The site on DNA phosphorothioation-associated protein 4, from Betaproteobacteria, posed a problem of mixed chemistry: a binder had to cover a largely nonpolar helical surface while accommodating the charged and polar groups around it. All structures and effects described here were computed, by comparing modelled complexes, and none was measured.

The target sequence was: MVERRIRFARDKQELIRKFLSVDDGTGPFKLQADVIAFSAALGAARGRREPLPDSLAEPIRQDVFDRQGYDTLINLLAVQAEQSATILEDSDEMIAKRSLVFEEFANGGLSILAEETKGQVDFSQAILLMVSDTRKRDSVDTPTFDLSKLKI

The starting binder, a 90-residue helical miniprotein, was: MSDIEKKAKLELYSSVFSILLPMLERGLKNGEEDKSDDDKKKVKKWKKVAKKLLKKLKDQFDKKFDDDDDEDVKELKEEFKDVLEELKKA

Structure prediction before any mutation:
Amino acid sequence: MVERRIRFARDKQELIRKFLSVDDGTGPFKLQADVIAFSAALGAARGRREPLPDSLAEPIRQDVFDRQGYDTLINLLAVQAEQSATILEDSDEMIAKRSLVFEEFANGGLSILAEETKGQVDFSQAILLMVSDTRKRDSVDTPTFDLSKLKI
Amino acid sequence: MSDIEKKAKLELYSSVFSILLPMLERGLKNGEEDKSDDDKKKVKKWKKVAKKLLKKLKDQFDKKFDDDDDEDVKELKEEFKDVLEELKKA
């Protein structure tokens, strides 16, 4: 029976701590899994997927993510990345592939967080700024799809 | 949940929704342009899975923001509903 854990880069550990509301962090998130899931969604939305480095932090059991409902996020990112439903099969190989997609999008998203929070001292405010409607990213649009595209 | 934590998690769901839409659009277009029986079966399976995942995502979102009167929450709930209704037609 294969133990399921979500890995992340050792050099991202301190960044994650800053985004927590505990452990002397100034961020809004209660769990490391929350920061990692947010980062995976951010990485996927911005098209940033980065392989894990050799040096890894203590991995987090996947049931921590599942209890927060992030198993659906993992499945969606896997299907989006593979463009195929076969990645959702219940084999050990496909389960590992889904986890890897999620881990790499999370690593990419953590890189975005590091870049966009450089110089910040209040990481709750940093998150607020990132999600604000006043973002100035001209070439990285939120997907332009609206409901009219689906009605075609 | 604090206001900032709520805004962050709302952005998480919005980002996930934004990557879901192009995935759904691609599946619908491929289904119309299928040329082999095997490709048609793969597209049908993909559409069914995508619809199921979207419904599960919506159910999770609705549960997490159950009693929230926030206008951004209301807008995303309606977007989920509208997409699911269009998928039932497709």

The first step, E5D, was predicted to destabilize the complex severely. Binder E5 had rested against target P28, near the like charge of D34, and with aspartate no reliable pose emerged. The shorter side chain may have placed its charge badly or weakened the first helix.

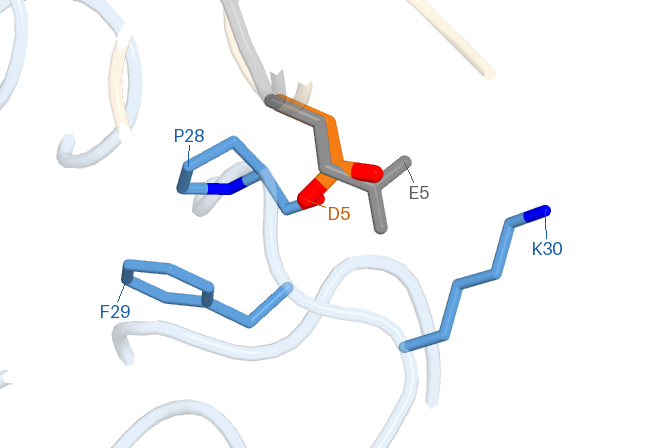
Binder E5D near target P28, F29 and K30, with the old side chain gray, the new one orange and the target blue. In every panel, a dashed line is a polar contact in that particular model; some don't hold up in repeat predictions, and the text doesn't count them.

Together, S15M, R26Q and N30Q ranked higher than the start and became the current lead. Serine 15 had touched only target A41, whereas methionine spread across F38, A41, L42 and A45. Q26 gave up arginine's hydrogen bond to target Q83, Q30 made no lasting contact, and binder E5 gained a salt bridge to target K30. Filling the nonpolar patch was the likeliest benefit, though it was not tested alone.

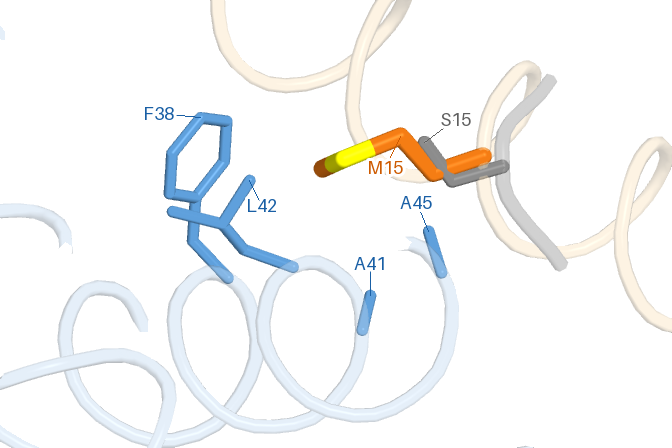
Binder S15M beside target F38, A41, L42 and A45.

P22N scored above the current lead and was kept. Neither residue steadily touched the target, and binder D72 even lost a salt bridge to target R135, so the contacts offered no explanation. Removing a proline from the middle of the first helix may have regularized its backbone.

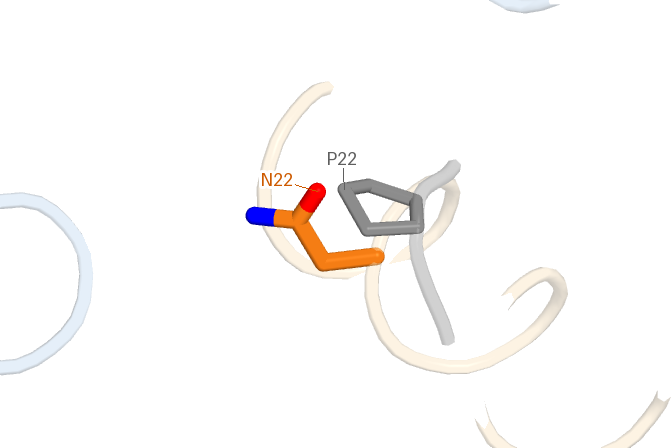
Binder P22N, with no target residue close enough to draw.

The combination I4N, K9M and D39M was predicted to boost binding and was carried forward. Asparagine 4 kept target S124 but let go of P28 and L128. Position 9 exchanged a salt bridge with target D34 for nonpolar contact with F29, while 39 stayed off the interface. The credit could not be divided.

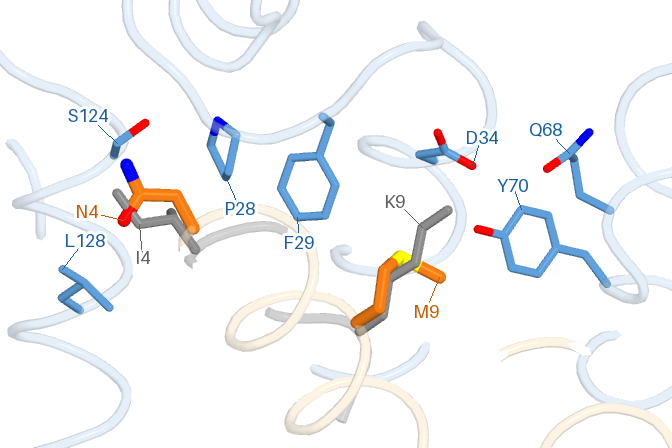
Binder I4N and K9M among target P28, F29, D34, S124 and L128.

E5Q ranked level with the current lead and was set aside. Glutamine still lay against target K30, losing both the salt bridge to it and the repulsion from D34. Those effects may have cancelled.

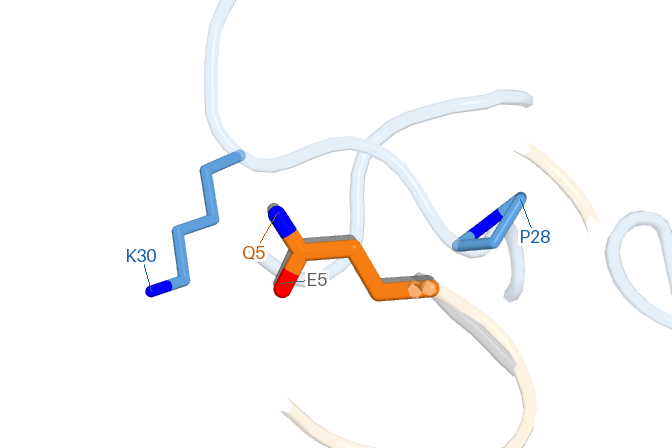
Binder E5Q next to target P28 and K30.

With E5Y, E11A, K41E and D67G, predicted binding was essentially unchanged, and the current lead stood. Tyrosine 5 also leaned on target K30 without a salt bridge, and alanine 11 retained target V131 but lost F38. Positions 41 and 67 had no regular partners. The charge at 5 again looked dispensable.

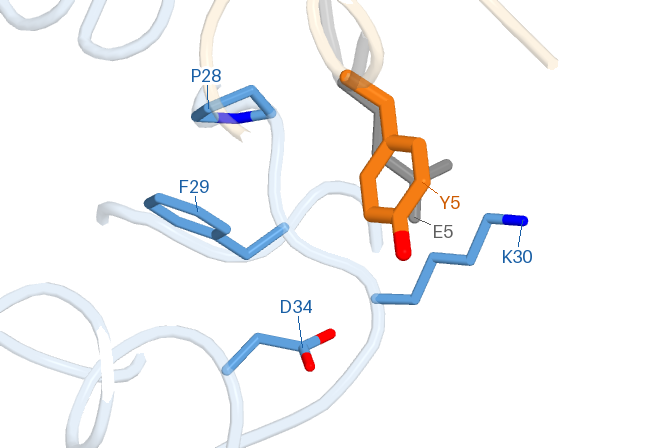
Binder E5Y near target P28, F29, K30 and D34.

L12A was expected to be a much weaker binder and was dropped. Leucine had packed against target F38 and Y70; alanine touched F29 and F38 but no longer reached Y70. Despite some gains elsewhere, binder M23 lost target V79 and binder Q60 its hydrogen bond to target T72. The leucine's bulk probably helped seat the whole helix.

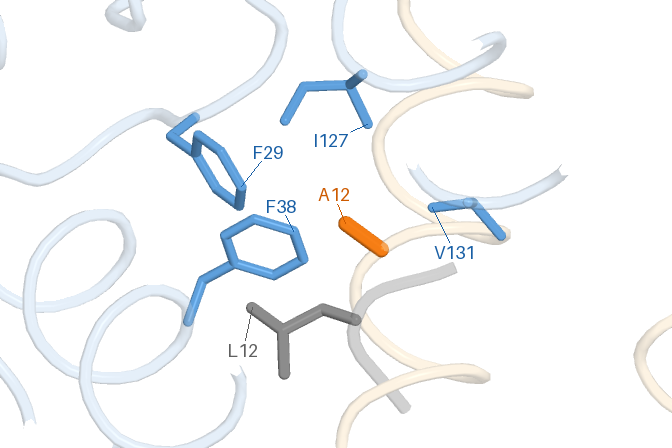
Binder L12A with target F29, F38, I127 and V131, the old binder laid onto the new pose.

L12F, Q26F and G27L together scored on a par with the current lead, which was retained. Phenylalanine 12 kept target F38 and Y70 and added A37, A41 and L73. F26 met target Q83, and L27 found no stable partner. The pocket at 12 appeared to accept a larger hydrophobe, although the set brought no net gain.

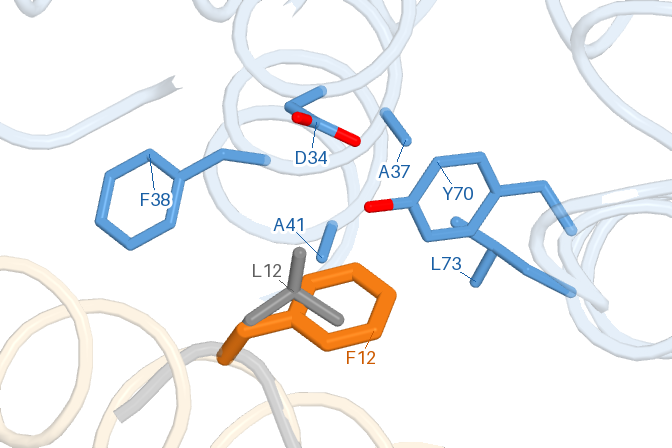
Binder L12F among target A37, F38, A41, Y70 and L73.

V49P ranked far lower and was discarded. Valine had only grazed target A85 and L88; proline brushed T72 instead, in a displaced pose. With so little contact to lose, the likely cause was distortion of the binder's second helix, since proline cannot donate a backbone hydrogen bond.

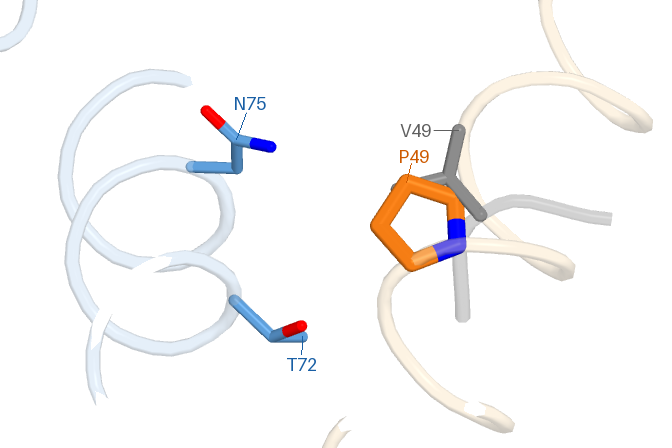
Binder V49P near target T72 and N75, the old binder laid onto the new pose.

M15F, Q26F and K42D were jointly predicted to diminish binding and were not kept. Phenylalanine 15 covered target F38, A41, L42 and A45, but binder L12 lost target Y70. F26 again met target Q83, and position 42 stayed clear of the interface. A rigid ring at 15 may have fitted less well than flexible methionine, though the other mutations could have contributed.

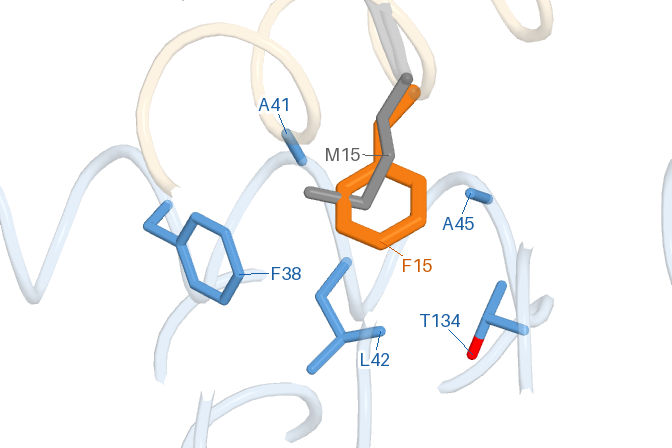
Binder M15F against target F38, A41, L42, A45 and T134.

The variant with A8L, M15V and G27F scored far below the current lead and was abandoned. Leucine 8 kept target P28 but traded F29 for I127 and L128, valine 15 held only target A41, and F27 reached target V79, Q83 and S84. The binder shifted, its N4 and E5 leaving target S124 and K30. Crowding at 8 or 27 and underfilling at 15 were all plausible causes.

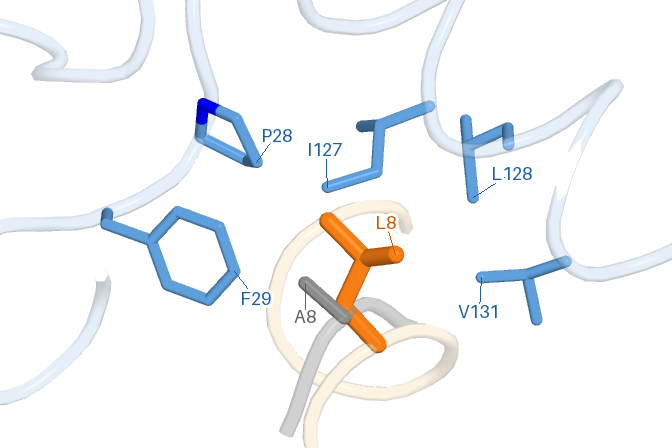
Binder A8L among target P28, F29, I127, L128 and V131.

N4Q, M15N and K41W gave what was expected to be a weaker binder, so the current lead remained. Position 4 still touched target S124, and 41 had no steady partner. Asparagine 15 met target A41 and A45 but lost F38 and L42. A short polar amide probably suited that greasy patch poorly.

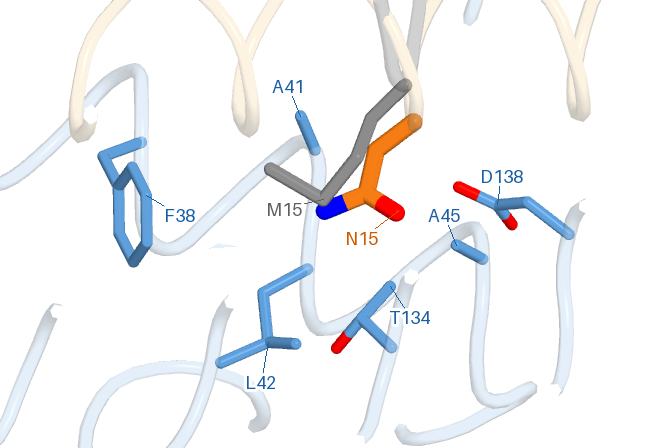
Binder M15N facing target F38, A41, L42 and A45.

G27S left the ranking about where it was and was not adopted. Neither glycine nor serine engaged the target consistently. New interactions elsewhere, including a salt bridge from binder E11 to target R135, brought no evident advantage.

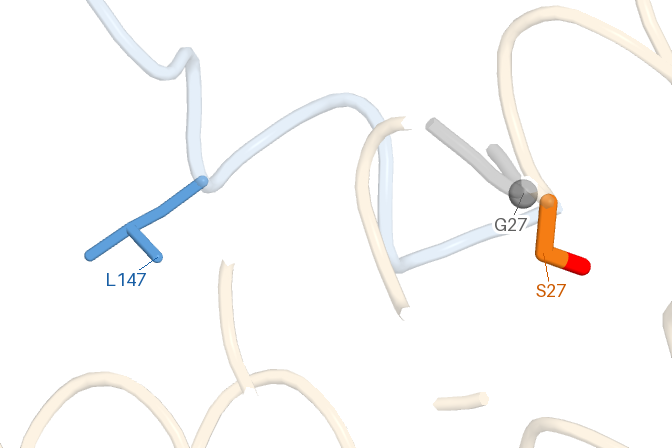
Binder G27S near target L147.

Combining L12N, L20K, M39L and K42E was predicted to destabilize the complex greatly, and the set was rejected. No dependable pose was found. Binder L12 had covered target F38 and Y70, and binder L20 target L76, whereas 39 and 42 had lacked steady contacts. Placing an amide and a charge against nonpolar surface probably did the damage.

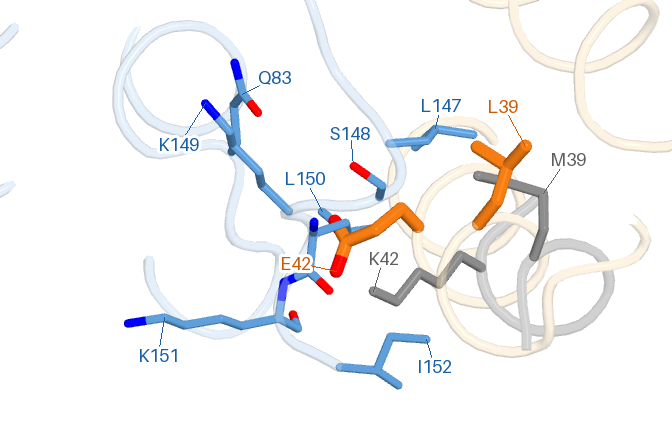
Binder K42E and M39L near target Q83 and L147 to I152, the variant laid onto the earlier design's pose.

E11R scored about the same as the current lead and was passed over. Arginine kept target F38 and lost V131. That a charge reversal mattered so little suggested that position 11 contributed mainly through its aliphatic stem.

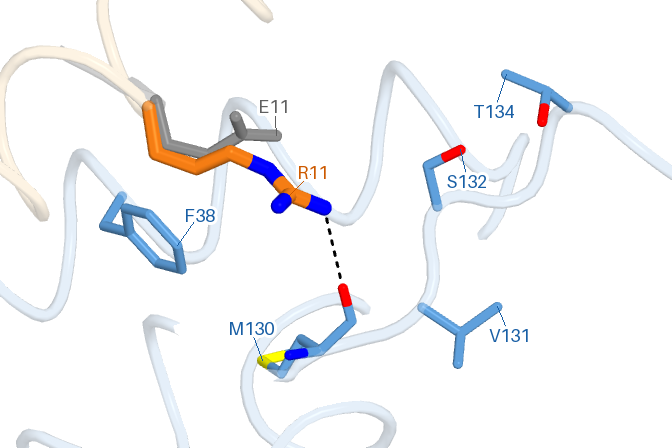
Binder E11R beside target F38, M130, V131 and T134.

K7W, V16A, M23F and V49I together ranked higher and became the current lead. Tryptophan 7 took over lysine's contact with target L128, while alanine 16 loosened the hold on target L73. Phenylalanine 23 added target Q83 to V79 and Q80, and isoleucine 49 settled against target A85 and L88, which valine had scarcely reached. Binder L24 and E86 also gained target L150 and L147, respectively, although binder M9 lost target F29. Fuller nonpolar packing may explain the gain, but no mutation was isolated.

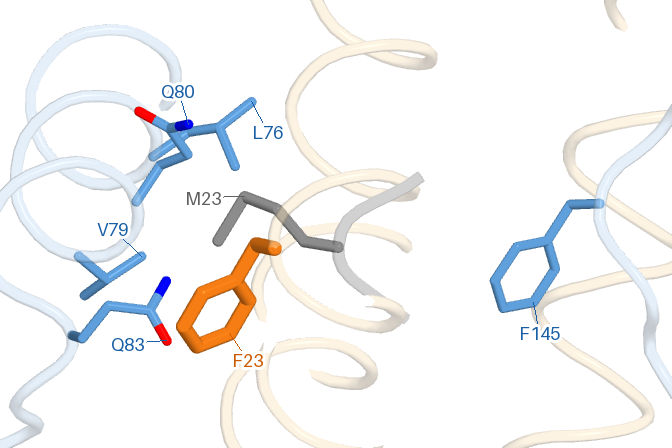
Binder M23F against target L76, V79, Q80, Q83 and F145.

That design was the best overall, ranking far higher than the start, with a confidently predicted interface. It carried I4N, K7W, K9M, S15M, V16A, P22N, M23F, R26Q, N30Q, D39M and V49I.

Its sequence was: MSDNEKWAMLELYSMAFSILLNFLEQGLKQGEEDKSDDMKKKVKKWKKIAKKLLKKLKDQFDKKFDDDDDEDVKELKEEFKDVLEELKKA

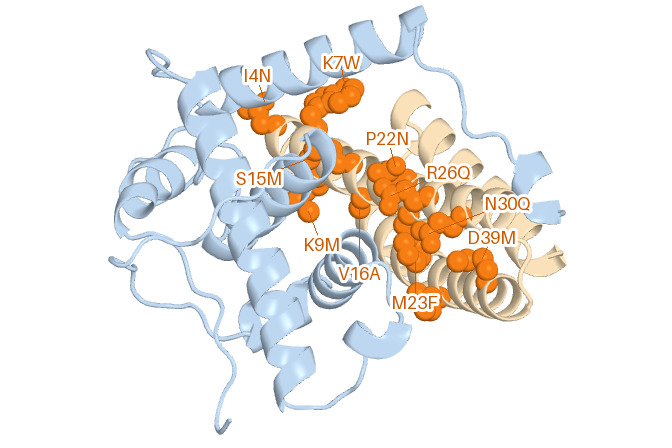
The final complex, with the target pale blue, the binder pale orange and side chains that differ from the start as orange spheres.

For this target, the predictions favored a hydrophobic face on the binder's first helix: a large nonpolar residue at 12 against target F38 and Y70, and a long, flexible one at 15 across target F38, A41, L42 and A45. The best model continued that face with binder I19 and L20 on target L76 and F23 on target V79 and Q80. Binder I49 covered target A85 and L88, Q60 hydrogen-bonded to target G69 and T72, and nonpolar side chains at 21, 24, 83 and 87 gathered target F145, L147 and L150.

Charge at binder positions 5 and 11 seemed negotiable, although aspartate at 5 fared badly in the starting design. The predictions argued against proline within the contacting helices and alanine at 12. Less directly, since these came in combinations, they also disfavored polar residues at 12, 15 or 20, valine or phenylalanine at 15, and added bulk at 8.